Student: What is the target, and where does the binder sit on it?

Tutor: It is nuclear receptor 2C2-associated protein. The site is made mostly of loops, which mix aromatic side chains with charged and polar ones. All structures and binding outcomes here come from computation, not measurement.

Student: The target sequence is: MSLIELHEPIIKVSSTYQRDVKNFGKQFMTDNDDETCWNSDQGSPQSILINFEENEVCPKTLICMFQGGFAGKECEIKGFINDTWETITEFYPEDSNNLQSFPLNMTEVCSKFKIIFKSSTDFYGRIIIYKLDLQE

The starting binder, a nanobody, is: QVQLVESGGGLVQAGGSLRLSCTASGRTSSILDMAWFRQAPGKEREFLATVEWRSGKPYYMDSVKGRFTISRDKGKNTVYLQMDSLKPEDTAVYYCTAIILGRRIYTYWGQGTQVTVSS

In silico complex, binder last:
Amino acid sequence: MSLIELHEPIIKVSSTYQRDVKNFGKQFMTDNDDETCWNSDQGSPQSILINFEENEVCPKTLICMFQGGFAGKECEIKGFINDTWETITEFYPEDSNNLQSFPLNMTEVCSKFKIIFKSSTDFYGRIIIYKLDLQE
Amino acid sequence: QVQLVESGGGLVQAGGSLRLSCTASGRTSSILDMAWFRQAPGKEREFLATVEWRSGKPYYMDSVKGRFTISRDKGKNTVYLQMDSLKPEDTAVYYCTAIILGRRIYTYWGQGTQVTVSS
């Protein structure tokens, strides 16, 4: 079950290519359209903040579809627990357009998550994502 | 969509220089990067250098760093590869590429230009 579809959390990104949110903004990661994507600007790290507000959740799986050549390389997801950002899982995506699933090592609930792409398969540090989900 | 035309290849003696050009035509306002590759006879295609189109920031593979310079002229929709201190092992077909942001990411390739470095 998709926690993003269920709760419609607030999503923020570290950057958007040319600040063109209409064409490359964060909304294109969750619109269920395989032909729209979030494009970050250059530089590492890039990040996504997911805020479930009053809903505390315990996701079991992170789902991500990158653009090959612009995928996260060294990545982590953190949860905001006891007033601090705690690492849930480090993950290392394949450099492909495939829909990928990453099991999460989460045992508590929280309402805020941060996905950090410490590096990218792109030489300029850019990240391109067609789909993003957190599933229970 | 986008067409890429390379020029500037040819025969040069070792230690010499060449400047390759690649001009993009068509829908060029959405270029993310342009880059150079080469393929020597019997070898795999090798990435050399790329330039981020908006900023002009270059990136080089170690094999050509210090000898090759990539640059671009946005007004002419042209990327350049200045090749200095050429060696016989630089003999290859040189290809221009462009990464275009449309509805999705698209990669376009030129037809290539031959560079031959004689000793």

With both chains numbered sequentially, not by an antibody scheme, what does the binder substitution D33A do?

Tutor: Predicted binding is far weaker. In CDR1, the binder's Asp33 forms a salt bridge with target Arg126, though it also lies near the like-charged Asp122. Alanine removes both effects and leaves no reliable pose, suggesting that the attraction matters more than the repulsion. Each step is compared with the working design, the best so far, which remains the starting sequence.

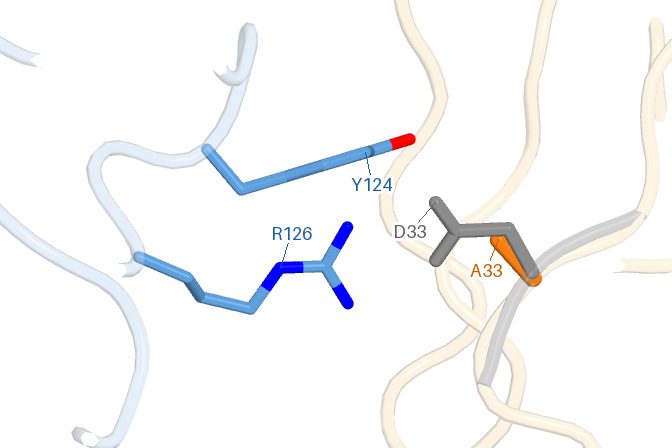
D33A laid onto the earlier pose, with the old side chain gray, the new one orange, and target Tyr124 and Arg126 blue. The close-ups each come from a single predicted structure, whose polar contacts are dashed; the text counts only contacts that most of the models share.

Student: What about S30N?

Tutor: The modelled interface is essentially unchanged. Neither serine nor asparagine at this CDR1 position keeps a steady hold on the target. Binder Leu32 gains packing against target Phe70, but with no overall benefit, so the substitution is set aside.

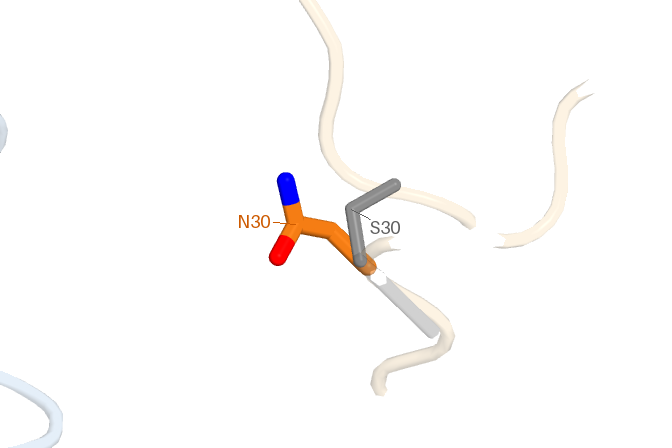
S30N, with no target residue close enough to draw.

Student: And T50E?

Tutor: The modelled interface deteriorates. Thr50 in CDR2 rests against target Phe123 and Tyr124, with a backbone hydrogen bond to the latter. With glutamate, the binder cannot be placed confidently. A longer, charged side chain probably fits poorly against these rings, where it would have to shed water.

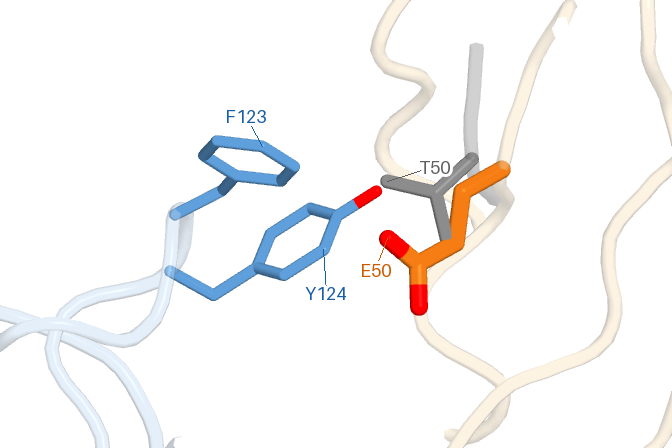
T50E beside target Phe123 and Tyr124.

Student: What happens with S30N/I105V?

Tutor: Predicted binding is stronger, and this becomes the working design. Asn30 now grazes target Tyr17, Gln18 and Phe24. In CDR3, Val105 keeps isoleucine's packing against target Gln67 and Ile128 and adds a backbone hydrogen bond to Tyr130. Binder Arg54 also gains contact with target Tyr17. The smaller valine may let the backbone approach more closely. Since S30N alone makes little difference, either valine or the combination is the likely cause.

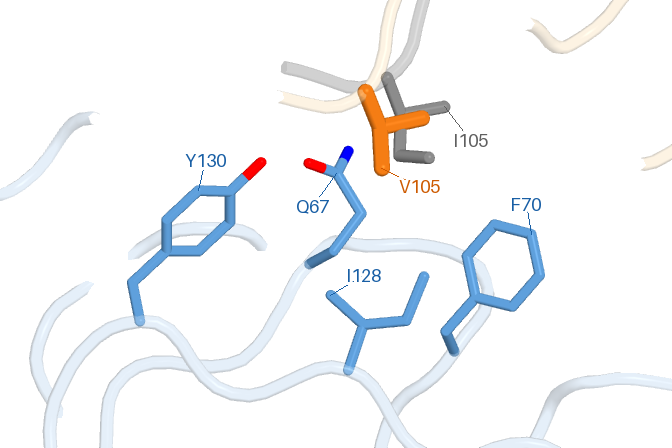
I105V among target Gln67, Phe70, Ile128 and Tyr130.

Student: How does Y59F/L101K fare?

Tutor: The modelled interface deteriorates sharply. Tyr59 in CDR2 lies against target Phe123, and Leu101 in CDR3 nestles among target Tyr17, Phe24 and Asn39. The variant has no dependable pose. Putting a charge into that largely aromatic patch seems more disruptive than losing a hydroxyl, but this step cannot separate the two.

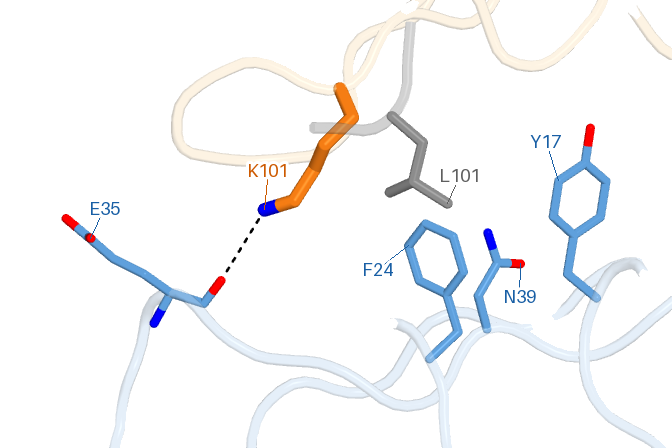
L101K with target Tyr17, Phe24, Glu35 and Asn39.

Student: What does R103D do?

Tutor: It makes predicted binding much weaker. Arg103 in CDR3 pairs with target Glu35 in the starting design, and with the target's own Asp33 in the working design. Aspartate brings a negative charge to this acidic stretch, so repulsion may explain why no convincing pose emerges.

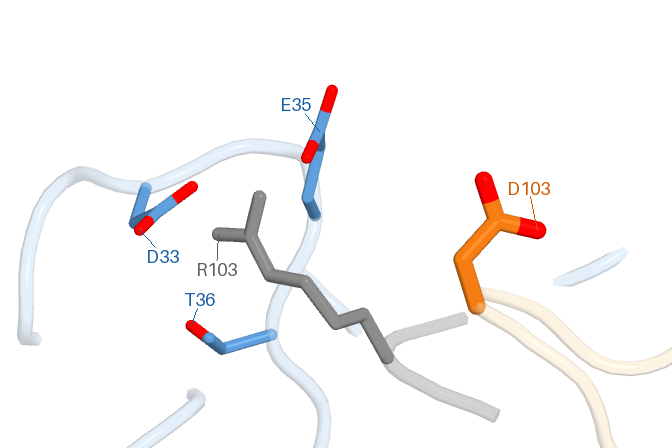
R103D near target Asp33, Glu35 and Thr36.

Student: And S29F?

Tutor: Predicted binding stays about level, and the working design keeps serine. Neither residue at this CDR1 position makes a lasting contact with the target, so the added ring apparently has nothing to settle against.

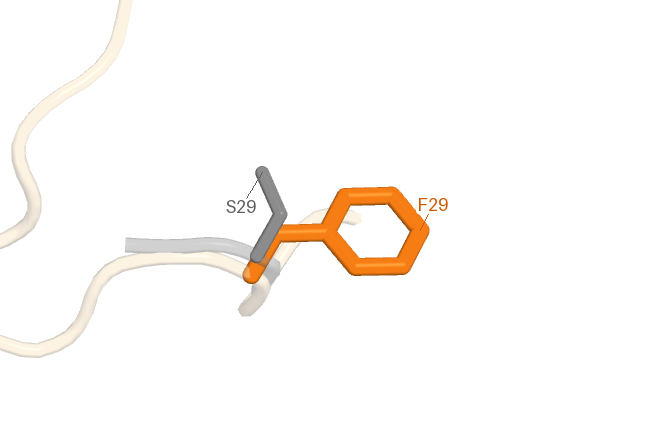
S29F, with no target residue within drawing distance.

Student: What about R103E?

Tutor: The modelled interface deteriorates greatly. The arginine that bridges to target Asp33 is gone, and the binder's placement becomes uncertain. Glutamate reaches farther than aspartate yet also fares badly, which points to charge more than length.

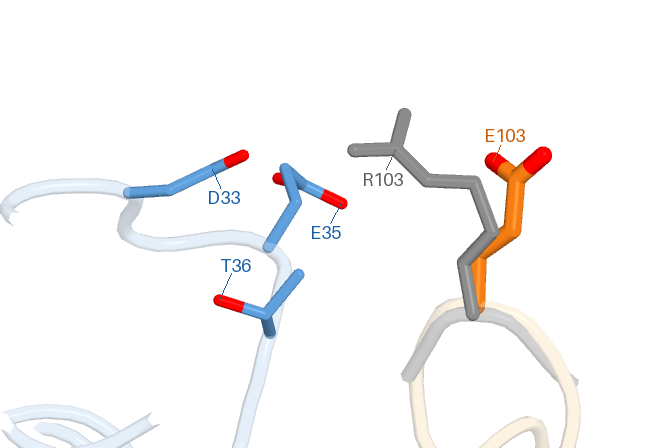
R103E laid onto the earlier pose, near target Asp33, Glu35 and Thr36.

Student: What comes of G102N/R103A?

Tutor: Far weaker predicted binding. Binder Gly102 only brushes target Phe24, while Arg103 supplies the salt bridge to target Asp33, and replacing both leaves no trustworthy pose. Simply losing the positive charge may be enough to do harm, although the asparagine could share the blame.

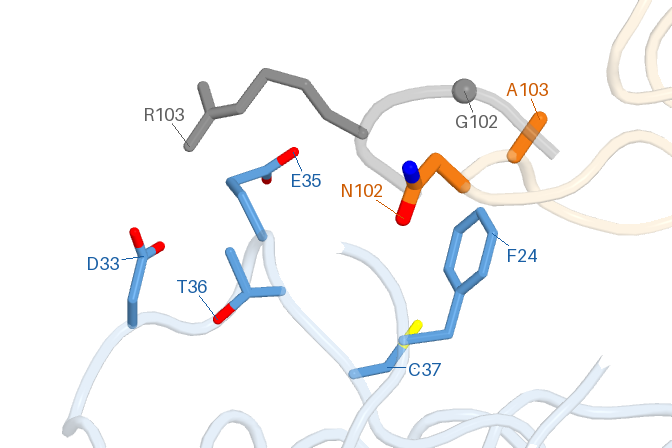
G102N/R103A laid onto the earlier pose, with target Phe24, Asp33, Glu35, Thr36 and Cys37.

Student: How about V51I/P58L?

Tutor: Predicted binding is weaker. Both CDR2 positions make only glancing contact with target Tyr124, before and after. Elsewhere, binder Arg54 loses its packing against target Tyr17. Extra bulk or the loss of proline's rigidity might reshape the loop, but the local contacts do not explain the result.

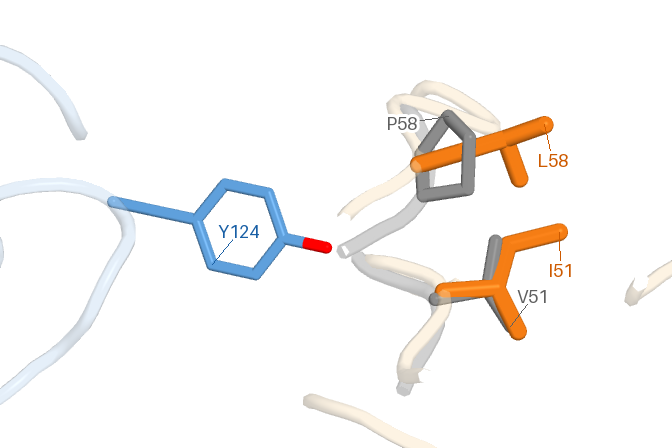
V51I/P58L beside target Tyr124.

Student: What does G102S/V105I do?

Tutor: The modelled interface comes out about even, so the working design stands. The pose shifts, however. Ser102 makes backbone hydrogen bonds to target Gln67 and Asn97, while Ile105 holds none of valine's contacts. Binder Glu52 gains packing and a hydrogen bond with target Tyr17, as binder Leu32 and Leu101 lose their packing there. Binder Arg54 trades its salt bridge to target Asp41 for a hydrogen bond to Gln18. The gains and losses appear to cancel.

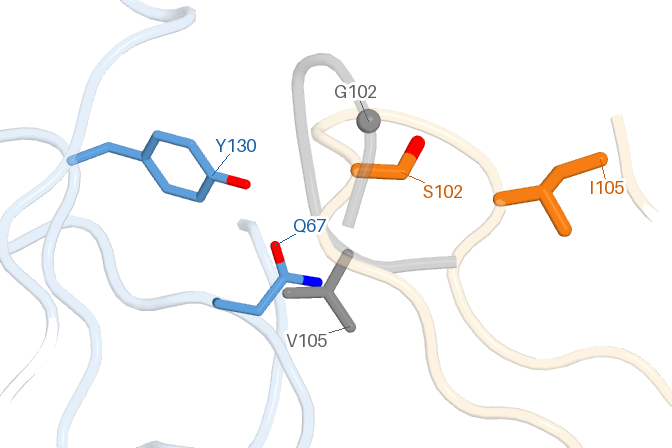
G102S/V105I with target Gln67 and Tyr130, the old binder laid onto the new pose.

Student: And V105S?

Tutor: Predicted binding is much weaker. Valine sits against target Gln67 and Ile128 and makes a backbone hydrogen bond to Tyr130, whereas serine merely skims Gln67. A small polar side chain probably lacks the nonpolar surface needed to seat this part of CDR3.

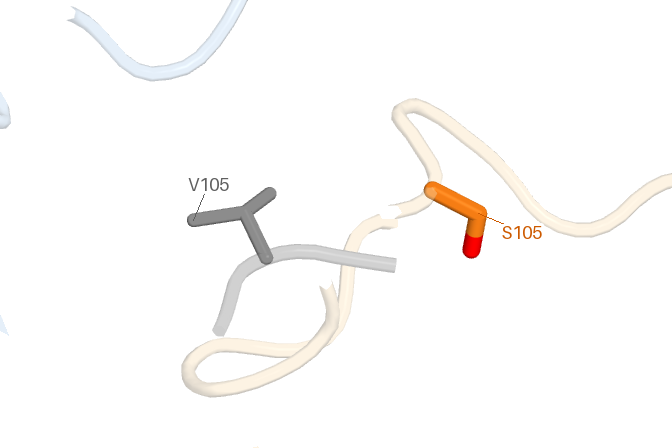
V105S, the old binder laid onto the new pose, with no target residue near enough to draw.

Student: What happens with R54Y?

Tutor: The modelled interface deteriorates. Arg54 in CDR2 lies along target Tyr17 and Gln18 and forms a salt bridge with Asp41. Tyrosine retains only the Gln18 contact. Binder Leu101 also loses its packing with target Tyr17, and a salt bridge gained between binder Arg103 and target Glu35 does not compensate. Arginine seems to suit this spot by offering both a long packing surface and a positive tip.

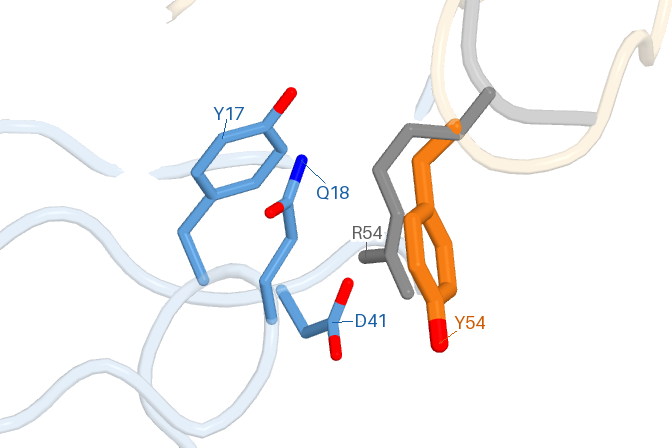
R54Y with target Tyr17, Gln18 and Asp41.

Student: What about G102F?

Tutor: The modelled interface improves, and Phe102 joins the working design. Glycine lightly touches target Phe24, yet phenylalanine has no consistent target contact. The gain appears elsewhere, as binder Glu52 adds packing and a hydrogen bond with target Gln42. Replacing flexible glycine might restrain CDR3 helpfully, but the new residue's own contacts offer no explanation.

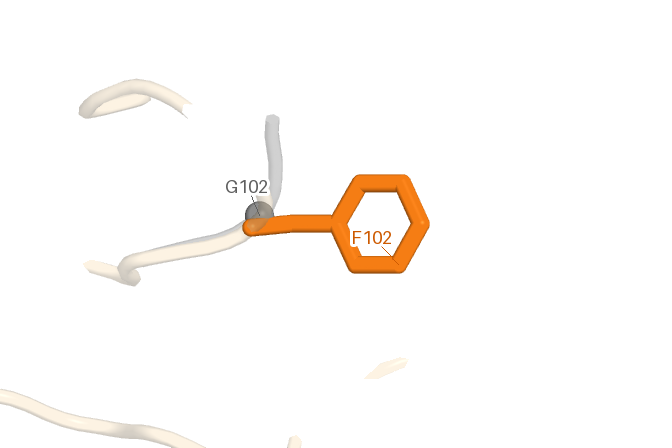
G102F, with no target residue close enough to show.

Student: How does E52D fare?

Tutor: Predicted binding is weaker. Binder Glu52 rests against target Gln42 and Tyr124, with a hydrogen bond to Gln42, a backbone hydrogen bond to Tyr124 and a salt bridge to Arg126. Aspartate preserves all of this except the packing with Gln42. Its shorter reach may make the same polar interactions harder to satisfy comfortably.

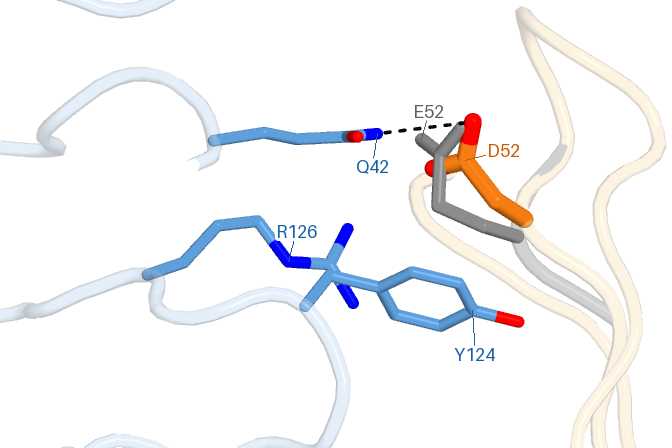
E52D with target Gln42, Tyr124 and Arg126.

Student: And E52H?

Tutor: Predicted binding is stronger, and the substitution is kept. Histidine retains the packing and backbone hydrogen bond with target Tyr124, but gives up Gln42 and the Arg126 salt bridge, so neither is essential at this position. Meanwhile, binder Asn30 gains a hydrogen bond to target Tyr17. A largely neutral ring may sit more easily beside Tyr124 than either acid, though the benefit could also be indirect.

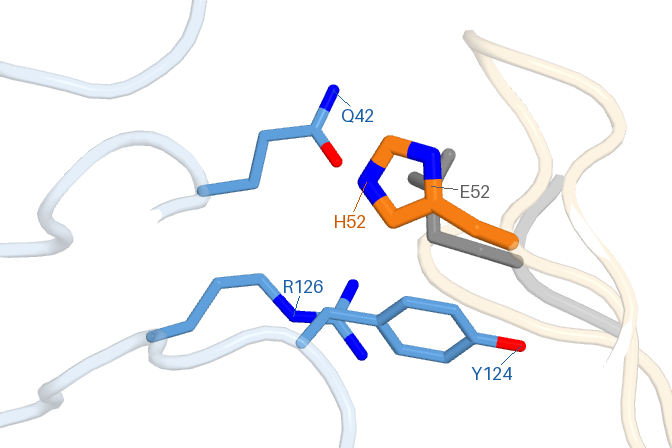
E52H with target Gln42, Tyr124 and Arg126.

Student: Which design is best overall?

Tutor: The one carrying S30N/E52H/G102F/I105V. Its interface is confidently modelled, and its predicted binding is far stronger than at the start. Its sequence is: QVQLVESGGGLVQAGGSLRLSCTASGRTSNILDMAWFRQAPGKEREFLATVHWRSGKPYYMDSVKGRFTISRDKGKNTVYLQMDSLKPEDTAVYYCTAIILFRRVYTYWGQGTQVTVSS

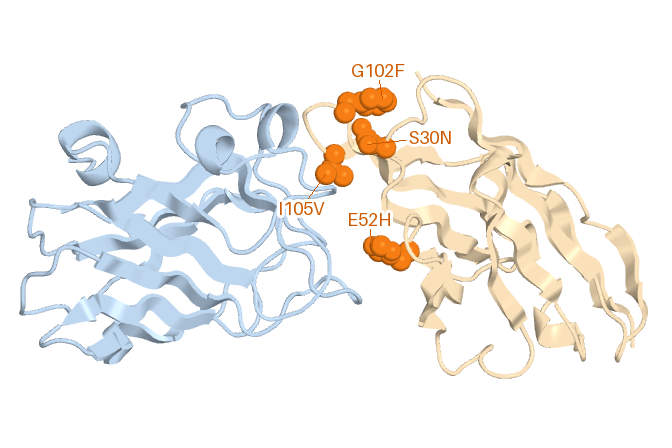
The whole final complex, with the target pale blue, the binder pale orange and the side chains that differ from the start as orange spheres.

Student: So what does this target want from a binder?

Tutor: The predictions favor covering its exposed aromatic residues with nonpolar surface. Binder Phe47, Thr50 and Tyr59 meet target Phe123, while binder Thr50, His52 and Lys57 meet target Tyr124. At position 52, histidine is preferred to either acid. Binder Leu32 and Leu101 cover target Tyr17, and binder Ile99 covers target Phe70. Position 105 does best with a compact nonpolar valine against target Gln67 and Ile128. Phenylalanine at 102 helps, apparently indirectly, and binder Asn30 offers a hydrogen bond to target Tyr17.

They also favor complementary charges: binder Asp33 opposite target Arg126, binder Arg54 opposite target Asp41, and a positive CDR3 beside the target's acidic loop. In the final model, binder Arg104 makes the salt bridge there, to Glu35, but every variant that replaces Arg103 fares much worse, so both arginines are worth keeping. The predictions argue against acids at binder positions 50 and 103, alanine at 33, tyrosine at 54 and serine at 105. Less certainly, because they come only in pairs, they also argue against lysine at 101 and the bulkier residues at 51 and 58.